# Reading an antibody interface with a bacterial Rrf2 family regulator

Our target is a bacterial Rrf2 family transcriptional regulator: MLSKKTKYAFQALIYLNKNRDQSPILISTIASSTNISKKFLENILLDLKKAGILGSKMGKGGGYFLMKDPENIPMASVIRLFSGPIALVPCVSINYYERCSDCADEETCKLHDVMLDVRDQSLRILEGKTLADLC

Our starting binder is an antibody Fv: VH: QVQLQQSGAELVKPGASVKISCKASGVTSNYYWTNWVKQRPGKGLEWIGQIYPENGHTNYNGKFKGKATLTADKSSSTAYMQLSSLSSEDSAVYFCARNPDTEIPGLGDYWGQGTSVTVSS VL: DIQMTQTTSSLSASLGDRVTISCRASQDTKKGVNWYQQKPDGTVKLLIYYTDLLVSGVPSRFSGSGSGTDYSLTISNLEQEDIATYFCQQSKRRPYTFGGGTKLEIK

Predicted structure:
């Protein structure tokens, strides 16, 4: 299940993309327009900035802006940043792999095979869809 | 930028062992698979196996079980492949590959320059 | 094991041409197919993953398609730097396996 933080991150990114001509945009404007508390939004925007998705400008005329074209921001990258690995079990995670403690042999585990298929289908969609597709 | 630097070419005698290194630079974590690939002239590419440096888990192609041993030193961001009981069939270029920043299934988008191993009789 | 077959071992084409390289799997890979480029100097790059997803920084003249057991790589507006050998690779299950490669030459 997507985290609340992830959903708000998408809402903020959609707003910033739709209003790109008005960038940089103040956090207070983003918060009021998305109906997200400024407190939650501060943490989200900072994390997006640390990931290189957003930039910020201080002072008069400052605010947040997209650092990447929206077609270069896959949904999967935002989801991984706030919700963690795109995998229902750790043994099918590419970037946060753990062997499941209850799986005797991964090579013959049918649950592993099914969860690989779920991961691959989900990941194909989420890597292929971008911020541009959400606007 | 992620870069994979492999150790230099090896000329070895039959029956010996060789250990190839693959050092990653431009990374800060061990949350990635490092894959190893063999390329012989006219034989194409063969996946040897993979190692997850964070916890040392390995998966091998059955064709290379007993031939290849994969290890990693997560403190130095270096993966190793040891080839044992070398024969002329082991003469090849060996690549390491990884995907540190995206979830690309298979081998990933960063490849080392390759290490040539020549087994001379 | 899933076997990957590239029946065309080499192709000759002119600059600006559109070429298509085929790859067939011995069983359904559910779009888990990647495409690699190996330049004459031996360097290998991933071009496409999950059948049709372009790796960031790869020119848009590269595209992939397919489903089930039949997959292809298409290069439009062929350029000199596209001289390389192209490999398909199934990523559905271990052991990961490659096609035999297709060498592309410019006339």
């Amino acid at each position: 299940m997507l985290s609340k933080k992830t959903k708000y991150a998408f809402q903020a990114l959609i707003y910033l993309n739709k209003n790109r001509d008005q960038s940089p945009i103040l956090i207070s404007t983003i918060a009021s327009s998305t109906n997200i508390s400024k407190k939650f939004l501060e943490n989200i925007l900072l994390d997006l900035k640390k990931a290189g998705i957003l930039g910020s400008k201080m002072g008069k005329g400052g605010g947040y802006f997209l650092m990447k074209d929206p077609e270069n921001i896959p949904m999967a990258s935002v989801i991984r940043l706030f919700s963690g690995p795109i995998a229902l079990v750790p043994c099918v995670s590419i970037n946060y792999y753990e062997r499941c403690s209850d799986c005797a042999d991964e090579e013959t585990c049918k649950l592993h095979d099914v969860m690989l298929d779920v991961r691959d289908q989900s990941l194909r969609i989420l890597e292929g869809k971008t911020l541009a597709d959400l606007c | 930028q992620v870069q994979l630097q492999q150790s230099g070419a090896e000329l070895v005698k039959p029956g010996a062992s060789v250990k190839i290194s693959c050092k990653a630079s431009g990374v800060t974590s061990n949350y990635y698979w490092t894959n190893w690939v063999k390329q012989r002239p006219g034989k194409g590419l063969e996946w040897i196996g993979q190692i997850y440096p964070e916890n040392g888990h390995t998966n091998y192609n059955g064709k290379f079980k007993g031939k290849a041993t994969l290890t990693a030193d997560k403190s130095s961001s270096t993966a190793y492949m040891q080839l044992s009981s070398l024969s002329s069939e082991d003469s090849a270029v060996y690549f390491c590959a990884r995907n540190p920043d995206t979830e690309i299934p298979g081998l990933g988008d960063y490849w080392g320059q390759g290490t040539s191993v020549t087994v001379s009789s | 094991d899933i076997q990957m077959t590239q029946t065309t071992s080499s192709l000759s084409a002119s600059l600006g041409d559109r070429v298509t390289i085929s790859c067939r799997a011995s069983q359904d890979t559910k779009k888990g197919v990647n495409w690699y480029q190996q330049k004459p100097d031996g360097t290998v790059k991933l071009l496409i993953y999950y059948t049709d997803l372009l790796v960031s920084g790869v020119p848009s003249r590269f595209s992939g398609s397919g489903s089930g057991t039949d997959y292809s790589l298409t290069i439009s507006n062929l350029e000199q730097e596209d001289i390389a050998t192209y490999f398909c690779q199934q990523s559905k299950r271990r052991p990961y396996t490659f096609g035999g490669g297709t060498k592309l030459e410019i006339k």

The site has a loop region, with Pro85, Ile86 and Ser93 through Tyr97, and a highly charged helical surface that includes Arg80, Asp117, Asp120, Arg124 and Glu127. Binder residues are marked HC for heavy chain or LC for light chain, and unmarked residues belong to the target. Numbering runs sequentially along each chain. Every structure and binding outcome here is a computed prediction, with nothing measured.

## Around Arg124 and Arg80

Does the LC Tyr50→Arg/Arg94→Leu variant outperform the starting design? No, it is predicted to bind less well. Neither design can be placed reliably on the target, so contacts cannot tell us why. The starting design remains the current lead.

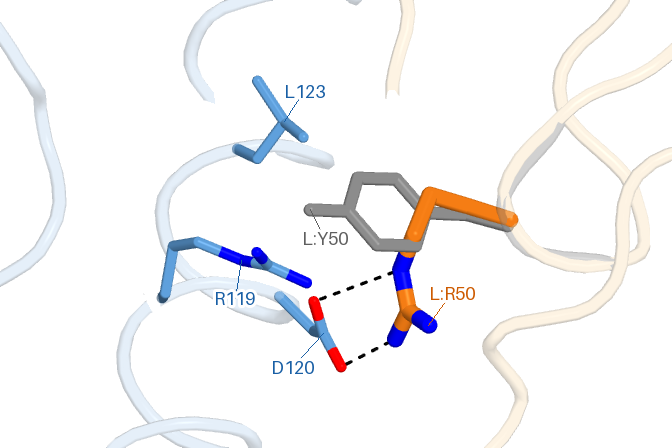
LC Tyr50→Arg near Arg119, Asp120 and Leu123, with the old binder laid onto the new pose, the old side chain gray, the new one orange and target residues blue. Dashes in these pictures mark polar contacts in a single prediction; the text counts only contacts that most of the models share.

Does LC Lys31→Phe make the binder less effective? No, it is predicted to be far more effective, and we carry the change forward. A definite pose emerges, with the phenylalanine resting against Arg124. A lysine there could be repelled by the arginine's positive charge, whereas an aromatic ring can lie along its flat guanidinium group.

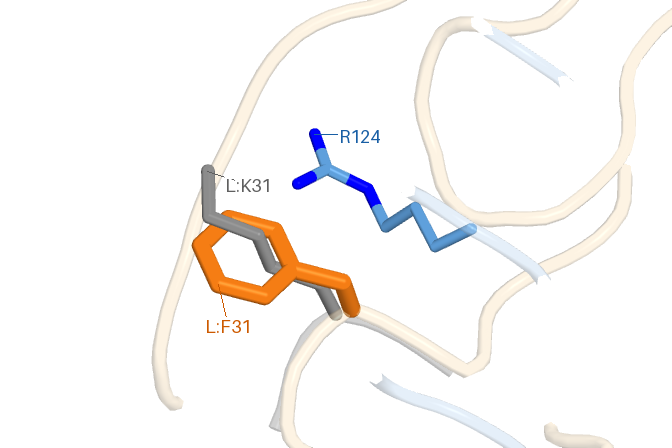
LC Lys31→Phe beside Arg124.

Is the HC Glu103→Ser variant a poorer binder than the current lead? Yes, far poorer by prediction, so the glutamate stays. From CDR-H3 it forms a salt bridge with Arg80, hydrogen-bonds to the Ile86 backbone and lies against Ile94, Asn95 and Leu123. With serine, the pose becomes uncertain. A short, neutral side chain presumably has neither the reach nor the charge to anchor here.

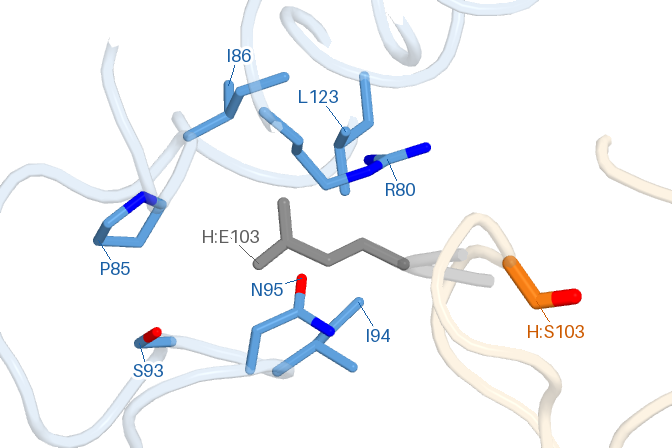
HC Glu103→Ser with Arg80, Ile86, Ile94, Asn95 and Leu123.

## Around Asn95 and Tyr96

Would passing over HC Tyr31→Phe/HC Tyr52→Leu/LC Arg94→Thr mean missing a better binder? No, predicted binding declines, and we leave it behind. Phenylalanine preserves the CDR-H1 contact with Tyr96. In CDR-H2, leucine still touches Tyr97 but gives up the tyrosine's packing against Tyr96 and its hydrogen bonds to the backbone from Asn95 to Tyr97. In CDR-L3, threonine forfeits the arginine's salt bridges to Glu106 and Glu107. Either polar loss could matter, and this step cannot separate them.

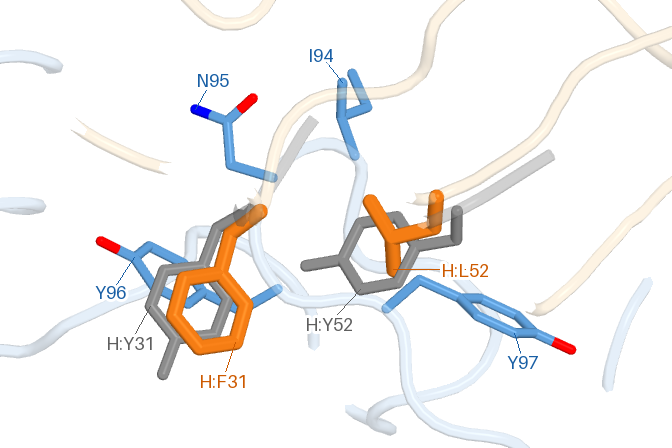
HC Tyr31→Phe/Tyr52→Leu along Ile94, Asn95, Tyr96 and Tyr97.

Does HC Tyr31→Asn/Pro100→Gly leave affinity unchanged? No, predicted affinity rises, and this becomes the current lead. The tyrosine leaned on Tyr96, while asparagine only brushes that loop. In CDR-H3, glycine loses the proline's faint contact with Asn95.

Nearby, HC Asp101 shifts its backbone hydrogen bond from Asn95 to Arg80. HC Glu103 gains a backbone hydrogen bond to Glu127, despite their like charges, while LC Tyr49 loses its own bond to that residue. Glycine's flexibility may let CDR-H3 resettle, but neither change can be credited alone.

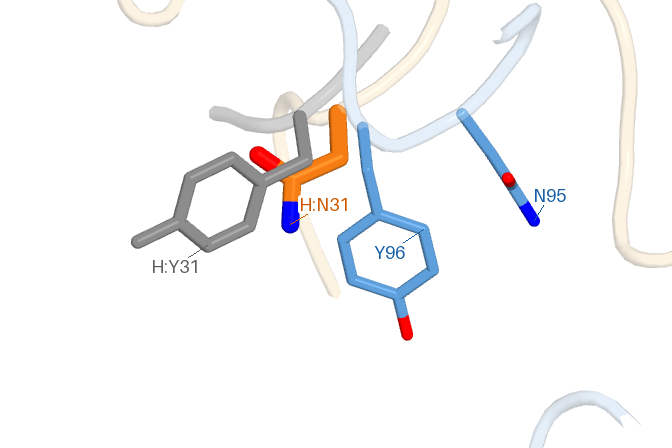
HC Tyr31→Asn beside Asn95 and Tyr96.

## The helical face from Asp117 to Glu127

Is binding preserved with HC Asn99→Met/LC Lys30→His/LC Tyr49→His? No, modelled binding falls sharply, and we keep the current lead. Beforehand, the CDR-H3 asparagine grazes Ile94, the CDR-L1 lysine forms a salt bridge with Asp117, and the framework tyrosine rests on Glu127. Afterward, there is no reliable pose to inspect. Histidine, being mostly neutral, would replace a lysine's charge poorly, but any of these changes could be responsible.

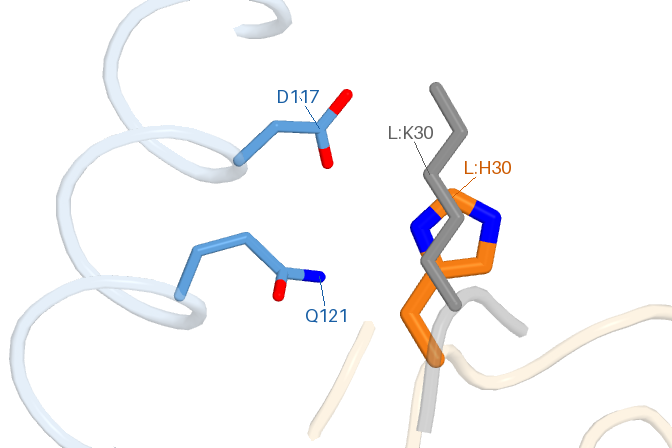
LC Lys30→His near Asp117 and Gln121.

Does HC Leu107→Pro/LC Gly32→Val/LC Ser91→Ala outperform the current lead? Yes, it is predicted to bind better, and all three changes go forward. The CDR-L1 valine reaches Asp120, where glycine made no lasting contact. The other positions, in CDR-H3 and CDR-L3, have no steady hold on the target before or after. Added packing or altered loop shape may explain the gain, which comes even though LC Lys30 loses its salt bridge to Asp117.

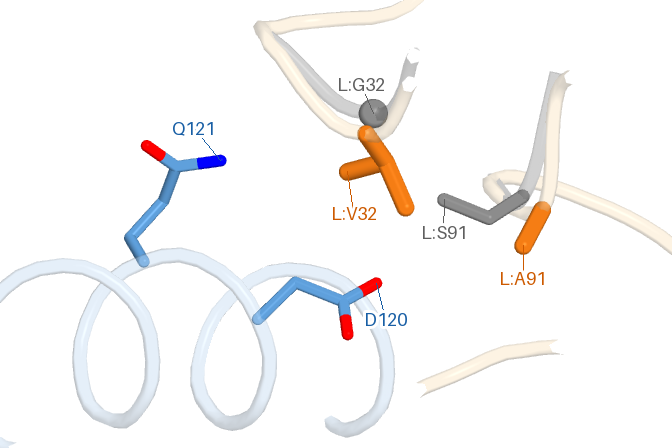
LC Gly32→Val/Ser91→Ala with Asp120 and Gln121.

Does HC Gly100→Val/LC Tyr49→Ser/LC Tyr50→Ala render the binder less effective? Yes, far less effective in the prediction, so it is set aside. The valine, like the glycine, makes no stable contact, and serine loses the tyrosine's packing against Glu127. In CDR-L2, LC Tyr50 spans Asp120, Leu123 and Arg124 and hydrogen-bonds to Asp120, whereas alanine retains only the Arg124 contacts. Removing both rings probably uncovers too much of the helix, although valine could also strain CDR-H3.

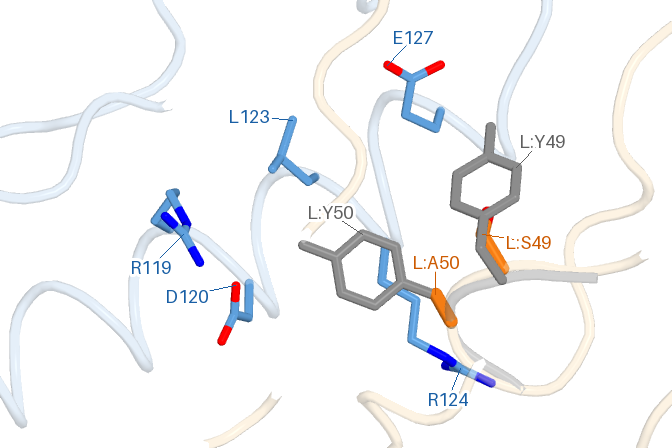
LC Tyr49→Ser/Tyr50→Ala facing Asp120, Leu123, Arg124 and Glu127.

## Around Tyr97

Is the HC His57→Phe variant a poorer binder? No, it is predicted to be about equivalent, and the current lead stands. This CDR-H2 histidine sits against Tyr97 and hydrogen-bonds to it and to Arg99. Phenylalanine cannot make those bonds but packs against both residues, which suggests that ring contact is an adequate substitute.

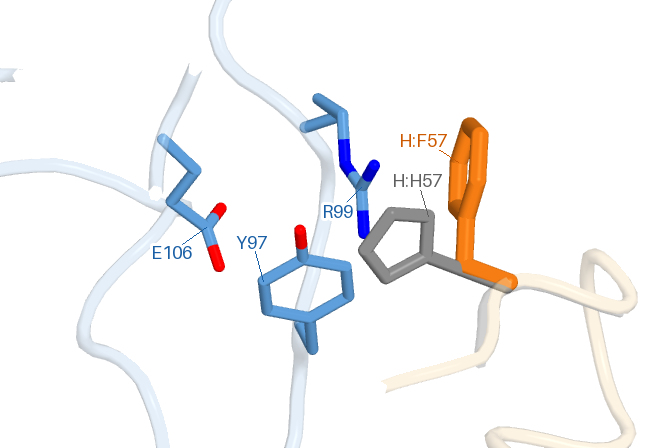
HC His57→Phe with Tyr97, Arg99 and Glu106.

If we drop HC Trp33→Ile, do we miss a better binder? No, its computed binding is about the same, so we do not adopt it. The CDR-H1 tryptophan lies against Tyr97, while isoleucine merely grazes Ile94. Around it, HC Tyr52 and HC His57 lose hydrogen bonds to the target loop, while HC Asn55 gains one to the Tyr97 backbone and HC Thr58 one to Arg99. The gains and losses appear to cancel.

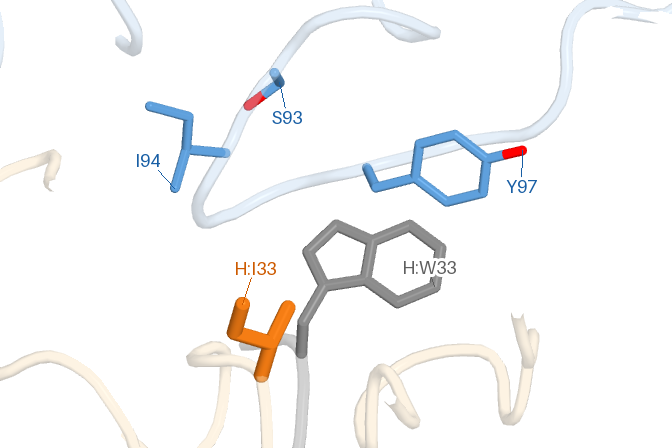
HC Trp33→Ile near Ser93, Ile94 and Tyr97.

Does HC Trp33→Val leave affinity where it was? No, predicted affinity increases, and valine joins the current lead. It exchanges the tryptophan's Tyr97 contact for packing against Asn95 and a hydrogen bond between their backbones. HC Tyr52 now bonds to the backbone of Ile94 in place of Asn95 and Tyr97, and HC Asn55 bonds to that of Tyr97. Why should valine differ from isoleucine? Both are branched and hydrophobic, but valine is one carbon smaller, which may let the main chains approach closely enough to pair.

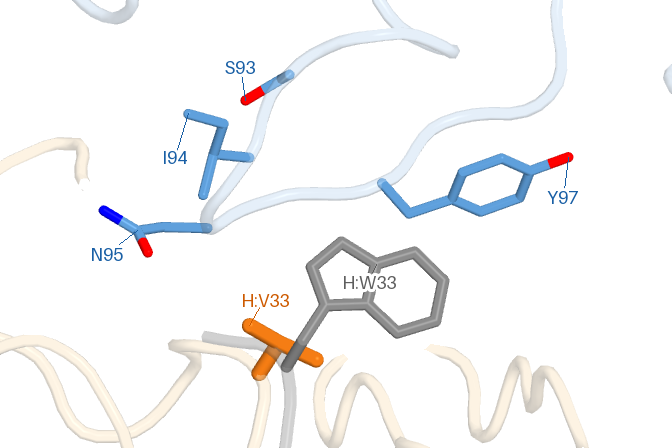
HC Trp33→Val with Ser93, Ile94, Asn95 and Tyr97.

Is binding preserved in the HC Asn55→Thr variant? Yes, predicted binding is essentially preserved, and the current lead is unchanged. Threonine loses the CDR-H2 asparagine's hydrogen bond to the Tyr97 backbone and only skims that residue. The bond seems to add little, perhaps because water can satisfy the same groups.

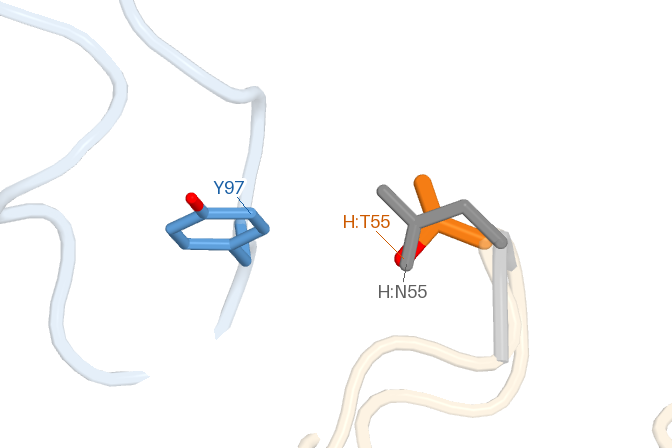
HC Asn55→Thr beside Tyr97.

## Ile94 and the neighbouring helix

Does HC Pro105→Tyr outperform the current lead? No, it is predicted to bind far worse, so proline stays. This CDR-H3 residue fits against Ile94, and with tyrosine the binder has no dependable placement. The large ring may not fit, or the loop may need proline's constrained backbone.

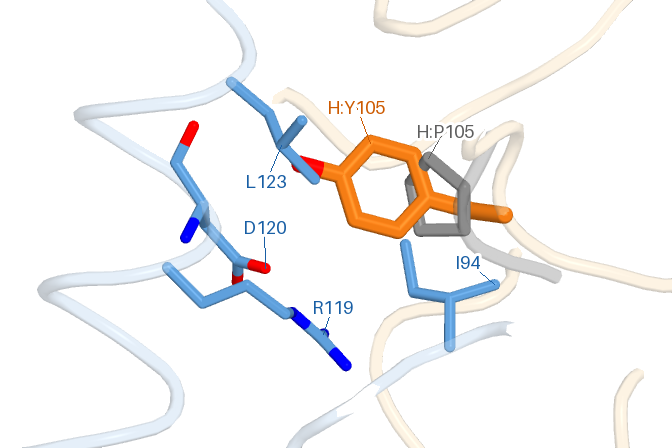
HC Pro105→Tyr with Ile94, Arg119, Asp120 and Leu123.

Does HC Tyr52→Phe/LC Val32→Gln/LC Asp52→Leu make the binder less effective? Yes, modelled binding is much weaker, and none of these changes is kept. Phenylalanine retains the packing from Asn95 to Tyr97 but has no hydroxyl to bond with the Ile94 backbone. Glutamine keeps the valine's contact with Asp120 and adds a hydrogen bond. In CDR-L2, leucine gives up the aspartate's salt bridge and hardly reaches Arg124. Light-chain hydrogen bonds to Asp113, Gln121 and Arg124 also disappear. The polar losses probably outweigh the new bond, though we cannot blame a single change.

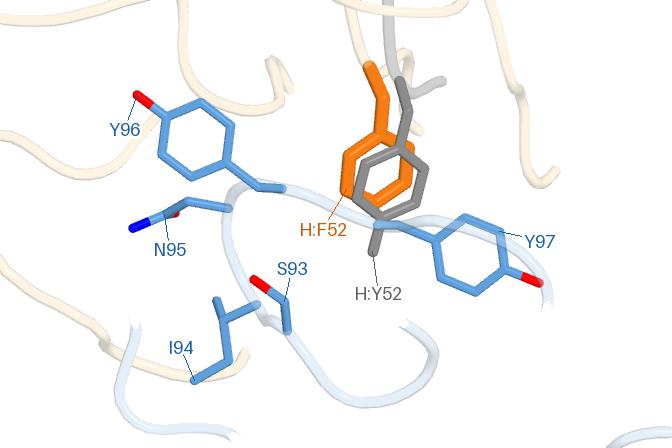
HC Tyr52→Phe along Ser93 through Tyr97.

## The interface as a whole

The best design, predicted to bind far better than the start, carries HC Tyr31→Asn/Trp33→Val/Pro100→Gly/Leu107→Pro and LC Lys31→Phe/Gly32→Val/Ser91→Ala.

Its sequence is: VH: QVQLQQSGAELVKPGASVKISCKASGVTSNNYVTNWVKQRPGKGLEWIGQIYPENGHTNYNGKFKGKATLTADKSSSTAYMQLSSLSSEDSAVYFCARNGDTEIPGPGDYWGQGTSVTVSS VL: DIQMTQTTSSLSASLGDRVTISCRASQDTKFVVNWYQQKPDGTVKLLIYYTDLLVSGVPSRFSGSGSGTDYSLTISNLEQEDIATYFCQQAKRRPYTFGGGTKLEIK

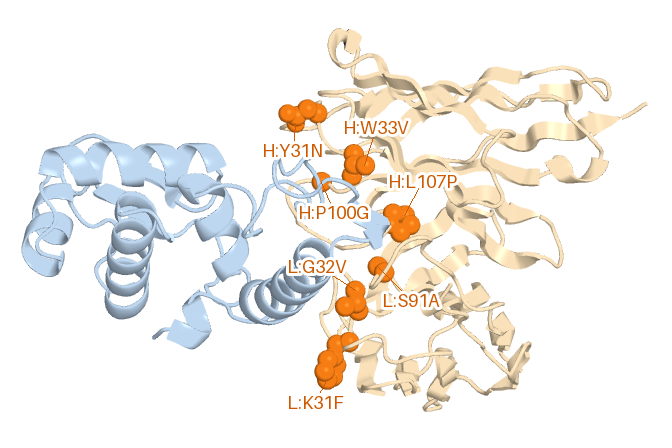
The whole final complex, with the target pale blue, the binder pale orange and side chains that differ from the start as orange spheres.

So what does this target want from a binder? Single changes give the clearest evidence. The predictions favor an aromatic ring at LC 31 against Arg124, a long acidic side chain at HC 103 reaching Arg80, a small branched residue at HC 33 beside Asn95, and proline at HC 105 against Ile94.

The combined changes suggest, less firmly, keeping tyrosines at HC 52 along the target loop and at LC 49 and LC 50 across the helix. They also point to aspartate at LC 52 for Arg124, valine at LC 32 against Asp120, and glycine at HC 100. There is more freedom at HC 55, which tolerates threonine, and at HC 57, which tolerates phenylalanine.

The predictions argue against a lysine facing Arg124, a short neutral residue at HC 103, a bulky ring at HC 105, and combinations that strip the interface tyrosines of their rings or hydroxyls.